# Shaping a minibinder around a phenylalanine of ParA

A phenylalanine on an exposed β-strand marked the binding site on the target, the bacterial chromosome partitioning protein ParA. A 64-residue minibinder met its backbone with a strand and covered its ring with a helix. All structures and outcomes here came from computational prediction, not measurement, and real binding may differ.

Target sequence: MPTISLASSKGGAGKSTTAVVLATELAARGATVTLIDADPNQPVVRWSRKAGKPEGVTVIGDVTEETVSEVIDEAAGQTQFVIVDLEGTASVMVAYAMSRSDLVIIPMQGSELDGVEAAKVIGFIRRQEKAYKLSIPYAVLFTKTPFHNG

Starting binder: MVIEIFMPDPNAEKFLKTAKEAIVAAIDDDGNIHVYTKNVTDEELIEEVRRKGQRLLDALRAQE

Structure prediction before any mutation:
């Protein structure tokens, strides 16, 4: 089943919020989802404890670079979707998670500085593709402001 | 919910088949931003996505 990683060059609530929203939208459509919190600050785990996760969403924390590949593979056998919430671009954990992903989603708001940050993640992805001779598909998700519909 | 994404490859059309409402910025064969839409007619929103896609493309080129 597909594995989707959420990545950004800097930490913040926008990335983890996007991961939670995606998992929740999939679950609302009847899908089963494993949401893996691979951020050292564990924002998704904290969200799941405070807000309660919806039916169909399983949250896994305490992932390390030694375990992340096995955790992803096990989750892909258990649920229809696996979503991995990553922090930063400078760790072996991030590289391993991206290599196991069918898609990397990069959240971005509208400023020029946001574009530079998203481009850093794309640059990291491209370097991983060259280093390991593999394809890492990605998409940049533009996050909305309140004045848009939806 | 309108999904606004940038995709660097031609899978933008396949994504639109699965989305309810979407605006997708992609890089065309000439290396320029092309915008695909599904069930969205808001021209300001579409142009905003084009600008975001162009900013991202410019930033990518500056890294080279």
């Amino acid at each position: 089943m597909p594995t989707i990683s959420l990545a950004s060059s800097k930490g913040g609530a926008g990335k983890s919020t996007t991961a939670v929203v995606l998992a929740t939208e999939l679950a609302a459509r009847g899908a089963t989802v494993t949401l893996i919190d691979a951020d050292p600050n564990q924002p998704v785990v904290r969200w799941s404890r405070k807000a309660g996760k919806p039916e169909g969403v399983t949250v896994i924390g305490d992932v390390t670079e030694e375990t992340v590949s096995e955790v992803i593979d096990e989750a892909a056998g258990q649920t229809q979707f696996v979503i991995v919430d990553l922090e930063g671009t400078a760790s072996v954990m991030v590289a391993y998670a991206m290599s196991r992903s069918d898609l990397v989603i990069i959240p971005m708001q509208g400023s020029e500085l946001d574009g530079v940050e998203a481009a850093k993640v794309i640059g990291f992805i491209r370097r991983q593709e060259k280093a390991y001779k593999l394809s890492i598909p990605y998409a940049v998700l533009f996050t909305k402001t309140p004045f848009h519909n939806g | 919910m309108v999904i606004e994404i940038f995709m660097p490859d031609p899978n933008a059309e396949k994504f639109l088949k699965t989305a309810k409402e979407a605006i997708v910025a992609a890089i065309d064969d000439d290396g320029n931003i092309h915008v695909y839409t599904k069930n969205v007619t808001d021209e300001e929103l579409i142009e905003e996505v084009r600008r975001k896609g162009q900013r991202l493309l410019d930033a990518l080129r500056a890294q080279e």

In the binder's first strand, Glu4 and Phe6 formed backbone hydrogen bonds with target Phe142 and Val140, respectively. On its second helix, Val49 and Lys52 touched Phe142, while Leu56 and Leu60 rested against target Ala119 and Ile122. Each variant was made from the running best, initially this design.

## 1. E4D, I5L and F6E

These replacements greatly reduced predicted binding, and the variant was discarded. It could not be placed reliably on the target. Binder Phe6 had covered target Val140 and Phe142, a nonpolar surface probably ill suited to glutamate, although the other changes may have contributed.

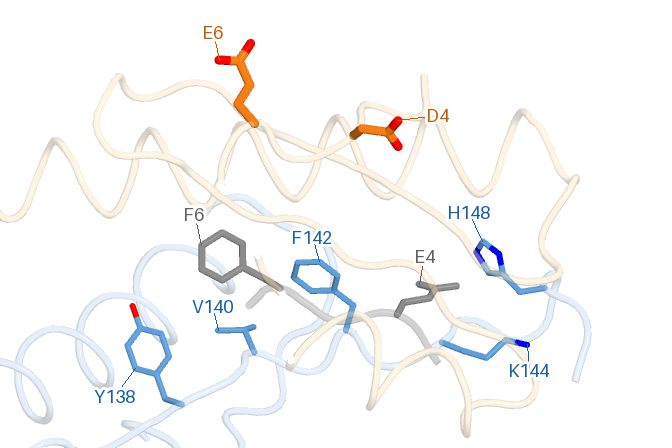
F6E and E4D overlaid on the earlier pose near target Val140 and Phe142, with old side chains gray, new ones orange and target residues blue. Here and below, any dashes link polar atoms that lie close in one sampled model; only those that persist from model to model count as bonds in the text.

## 2. E4F and L45Y

Predicted binding was much weaker with this pair, and the start remained the running best. Binder Glu4 had lain against target Phe142, whereas Leu45 had no consistent partner. The new rings may have crowded the interface, but the complex was too uncertain to tell.

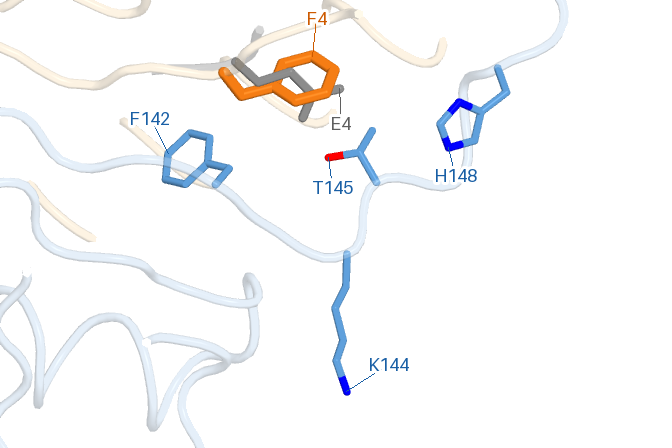
E4F beside target Phe142, Lys144 and Thr145.

## 3. V2W and I5V

This variant reduced predicted binding and was set aside. Binder Ile5 had touched target Leu141, while Val2 made no lasting contact. Shortening isoleucine may have cost packing, but without a dependable binding arrangement its effect could not be separated from the tryptophan's.

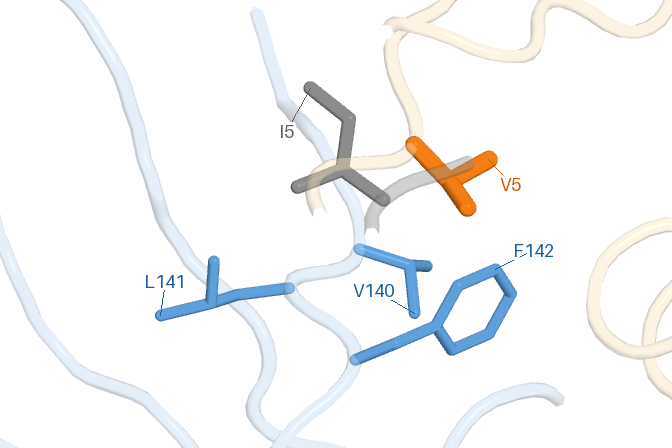
I5V near target Val140, Leu141 and Phe142.

## 4. F6Y and L56Y

The two tyrosines sharply reduced predicted binding and were not kept. Binder Phe6 and Leu56 had both met target Val140, with Leu56 also reaching Ala118, Ala119 and Ile122. No clear placement emerged, perhaps because this hydrophobic patch accommodated hydroxyl groups or added bulk poorly.

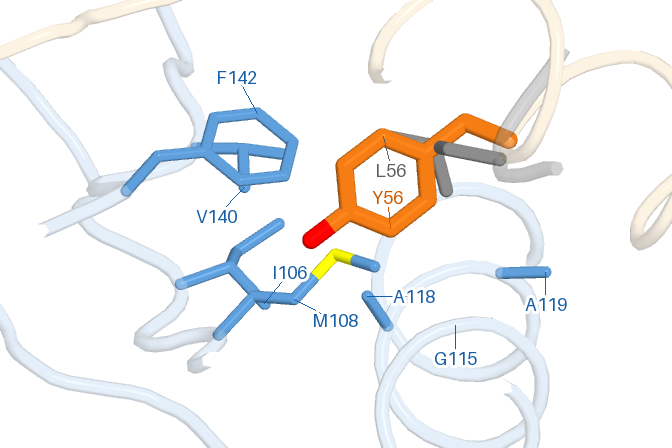
L56Y among target Met108, Ala118, Ala119 and Val140.

## 5. V2I and E48L

Predicted binding became far weaker, leaving the running best as it was. Neither original binder residue had steadily touched the target, and the variant's position was uncertain. The contacts did not explain this loss.

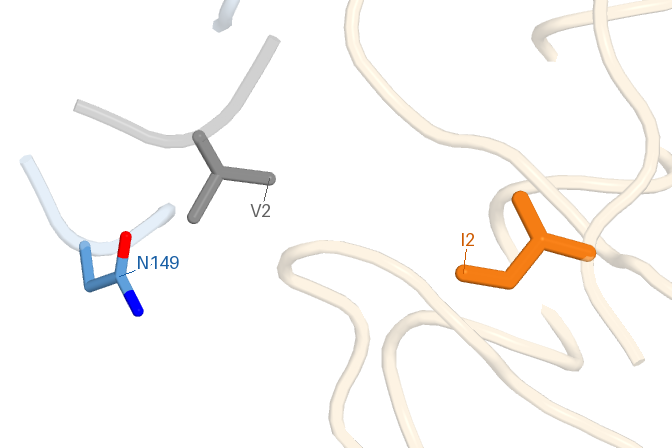
V2I overlaid on the earlier pose near target Asn149.

## 6. I27E and K52R

Predicted binding was greatly improved, and this variant became the running best. Binder Lys52 had simply rested against target Gly110 and Phe142. Arg52 kept those contacts and hydrogen-bonded to the backbone of target Met108, Thr143 and Lys144, while binder Leu45 gained contact with target Thr145.

Arginine's flat guanidinium group donates hydrogen bonds in several directions, which suits a cluster of backbone carbonyls. It was the likelier cause, since position 27 had no stable contact before or after, but it was not tested alone.

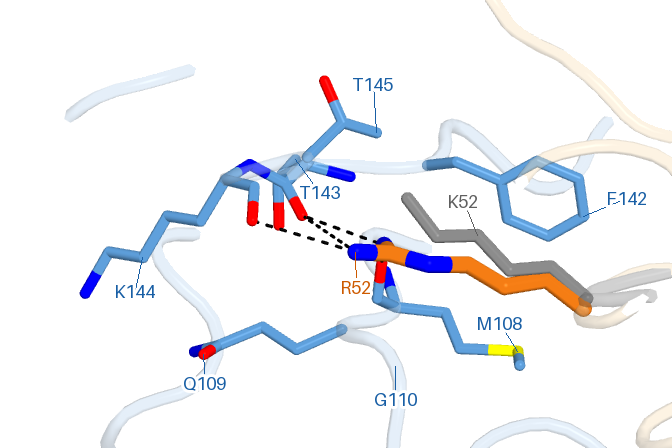
K52R among target Met108, Gly110, Phe142, Thr143 and Lys144.

## 7. E4Q and I33L

Together these improved predicted binding, and both were carried forward. Binder Gln4 retained the backbone pairing and packing with target Phe142, though it lost glutamate's hydrogen bond to Thr145, which binder Leu45 also left. Leu33 stayed out of contact. Elsewhere, binder Glu27 formed a salt bridge with target Arg126. That bridge, or removing a charge beside the ring, may have helped.

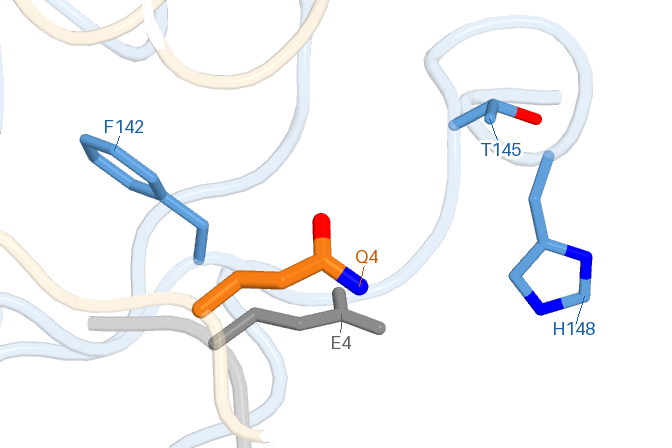
E4Q beside target Phe142 and Thr145.

## 8. I3V and Q63F

This pair made predicted binding much weaker and was dropped. Binder Gln63 had hydrogen-bonded to the backbone of target Ala119 and Lys120; phenylalanine, lacking a polar group, only leaned against them. Binder Val3 also lost isoleucine's glancing contact with target Leu141. The missing hydrogen bonds offered a plausible explanation.

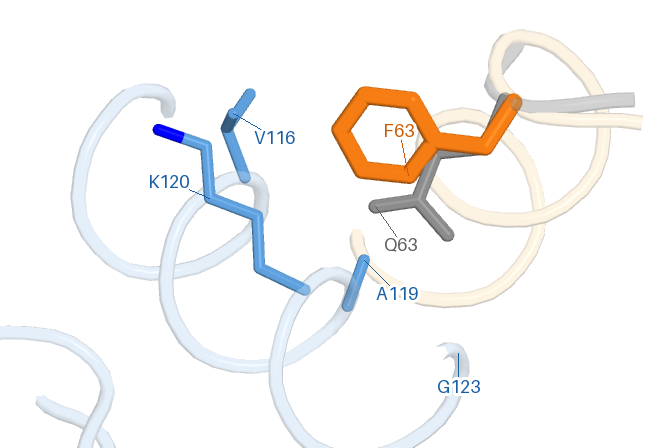
Q63F near target Ala119 and Lys120.

## 9. N11Y and R61K

Predicted binding was stronger, giving a new running best. Binder Asn11 had lacked a regular partner, but Tyr11 hydrogen-bonded to target Ser135 and lay against Pro137. Aromatic rings pair well with proline, and this extension may have outweighed the lost bond from binder Arg55 to target Gly110. Position 61 remained outside the interface.

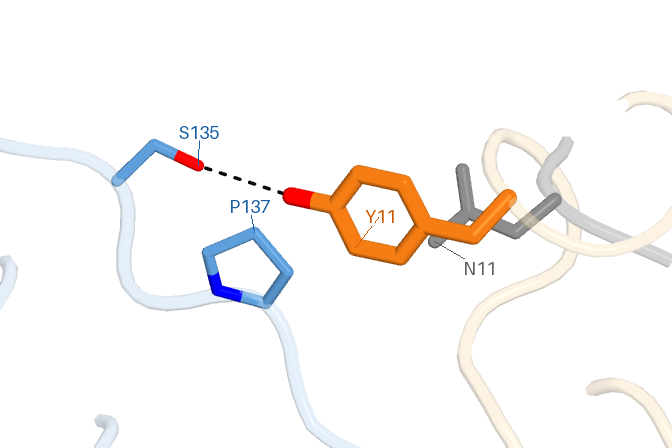
N11Y beside target Ser135 and Pro137.

## 10. M7F and P8L

These neighboring replacements greatly reduced predicted binding, and neither was retained. Binder Met7 had contacted target Ala139, and Pro8 had met target Tyr138. The variant had no trustworthy placement. Losing proline's backbone restraint, or adding a rigid ring next to it, may have disturbed the strand's end.

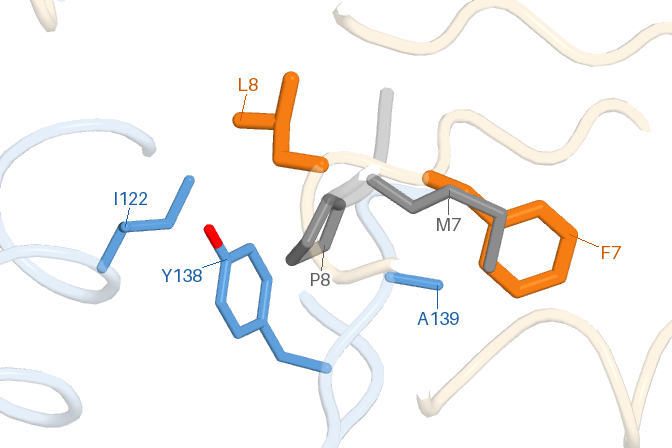
P8L and M7F near target Ile122, Tyr138 and Ala139.

## 11. Q4F and L60M

The result was far weaker predicted binding, so the running best stood. Binder Phe4 still paired with target Phe142 and also reached Thr145, while Met60 kept leucine's partners, target Ala119 and Ile122. Binder Gln63 lost its hydrogen bond to target Ala119, but Arg52 and Arg55 gained contacts around target Gly110. These mixed changes did not account for so large a drop.

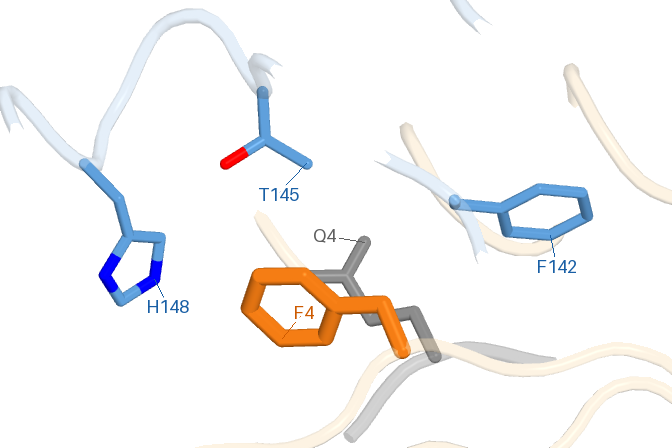
Q4F beside target Phe142, Thr145 and His148.

## 12. P8K, Y11M and L56F

Predicted binding was sharply reduced, and the variant was rejected. Binder Lys8 gave up proline's contact with target Tyr138 and approached Arg126, whose salt bridge to binder Glu27 disappeared. Binder Lys20 also came near target Arg29. Met11 still touched target Pro137 but lost the bond to Ser135, while Phe56 spread toward target Met108 and Gly115. Charge repulsion, lost polar bonds and crowding could each have contributed.

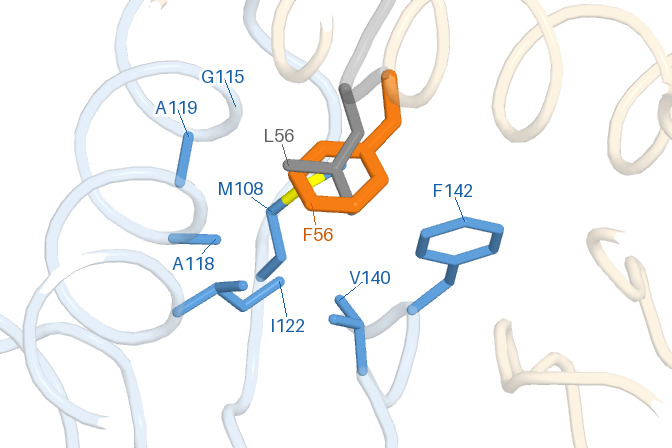
L56F among target Met108, Gly115, Ala118, Ile122 and Val140.

## 13. F6H and E27D

Much weaker predicted binding ruled this pair out. Binder His6 preserved the backbone bond to target Val140 and contact with Phe142, but lost phenylalanine's packing against Ile122, Tyr138 and Val140. Binder Asp27, one methylene shorter than glutamate, no longer bridged to target Arg126. Either the more polar ring or the shorter reach could have been costly.

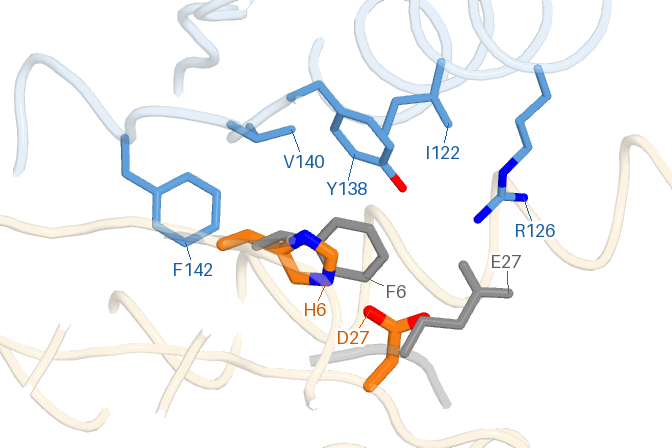
F6H and E27D near target Ile122, Arg126, Tyr138 and Val140.

## 14. Q4M, P8G and G53R

This combination greatly reduced predicted binding and was not carried forward. No well-defined complex emerged. Binder Gly53 had only grazed target Phe142, possibly leaving too little room for arginine. Gly8 removed the ring that had met target Tyr138, and the effect of binder Met4 remained unresolved.

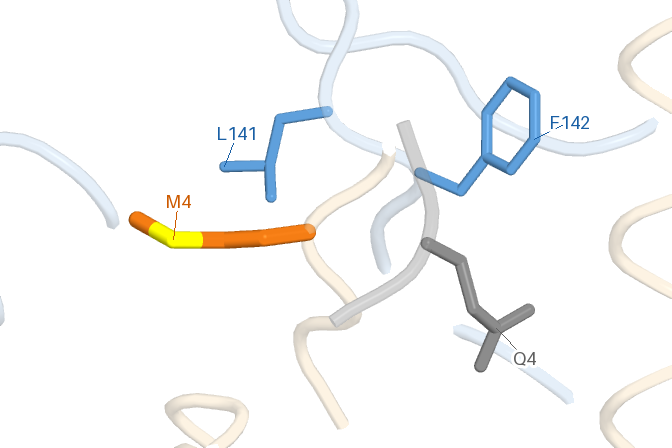
Q4M near target Leu141 and Phe142.

## 15. Q4L, D9E and V49A

Predicted binding improved, and all three replacements entered the running best. Binder Leu4 kept the backbone pairing and nestled against target Phe142 and Thr145. The smaller Ala49 still touched that ring, while Glu9 had no steady partner. Binder Glu48 gained contact with target Pro146, and Arg52 with target Gln109 and Gly110, although binder Phe6 left target Tyr138. Leucine and alanine together may have allowed a closer fit around Phe142.

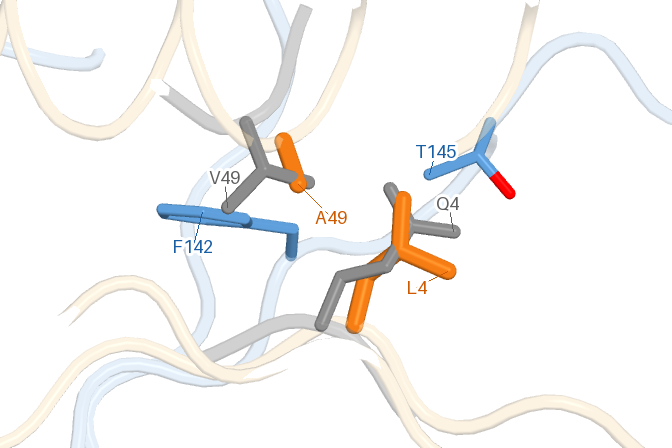
Q4L and V49A beside target Phe142 and Thr145.

## 16. E27D and A49R

With these changes predicted binding was far weaker, and the running best was retained. The variant could not be positioned with confidence. Arginine at binder position 49 probably fitted poorly against target Phe142, and shortening Glu27 may again have broken the bridge to target Arg126.

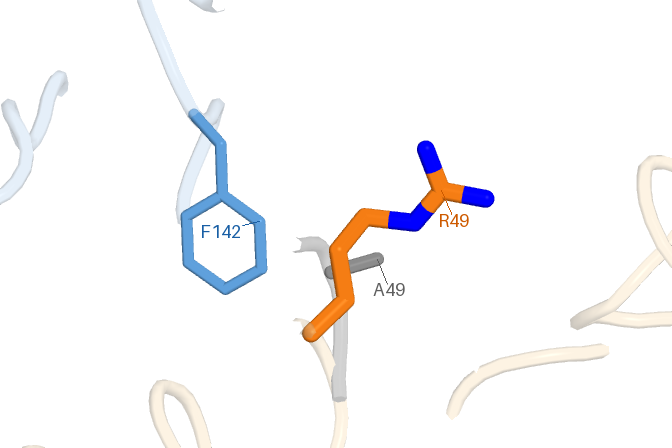
A49R overlaid on the earlier pose beside target Phe142.

## The final design

Variant 15 was the overall best, with far stronger predicted binding than the start and a confidently modelled interface. It carried E4L, D9E, N11Y, I27E, I33L, V49A, K52R and R61K.

Final binder: MVILIFMPEPYAEKFLKTAKEAIVAAEDDDGNLHVYTKNVTDEELIEEARRRGQRLLDALKAQE

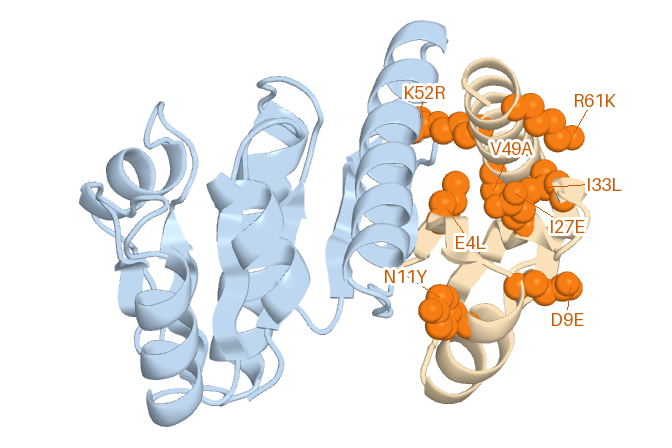
The final complex, with the target pale blue, the binder pale orange and side chains that differ from the start as orange spheres.

## What ParA asked of a binder

The predictions favored a binder strand paired through positions 4 and 6 with target Phe142 and Val140. Nonpolar binder side chains surrounded that pairing: Leu4, Phe6, Pro8 and a small residue at 49, with Leu56 and Leu60 against the target helix.

Around this core, they favored arginine at binder position 52 for the target's backbone, glutamate at 27 for target Arg126, tyrosine at 11 beside target Pro137, and a hydrogen-bonding glutamine at 63.

Disfavored variants carried more polar residues at 6, aromatic rings at 4, 56 or 63, substitutes for Pro8, aspartate at 27, or arginine at 49 or 53. Because every variant combined replacements, each of these preferences remained an inference.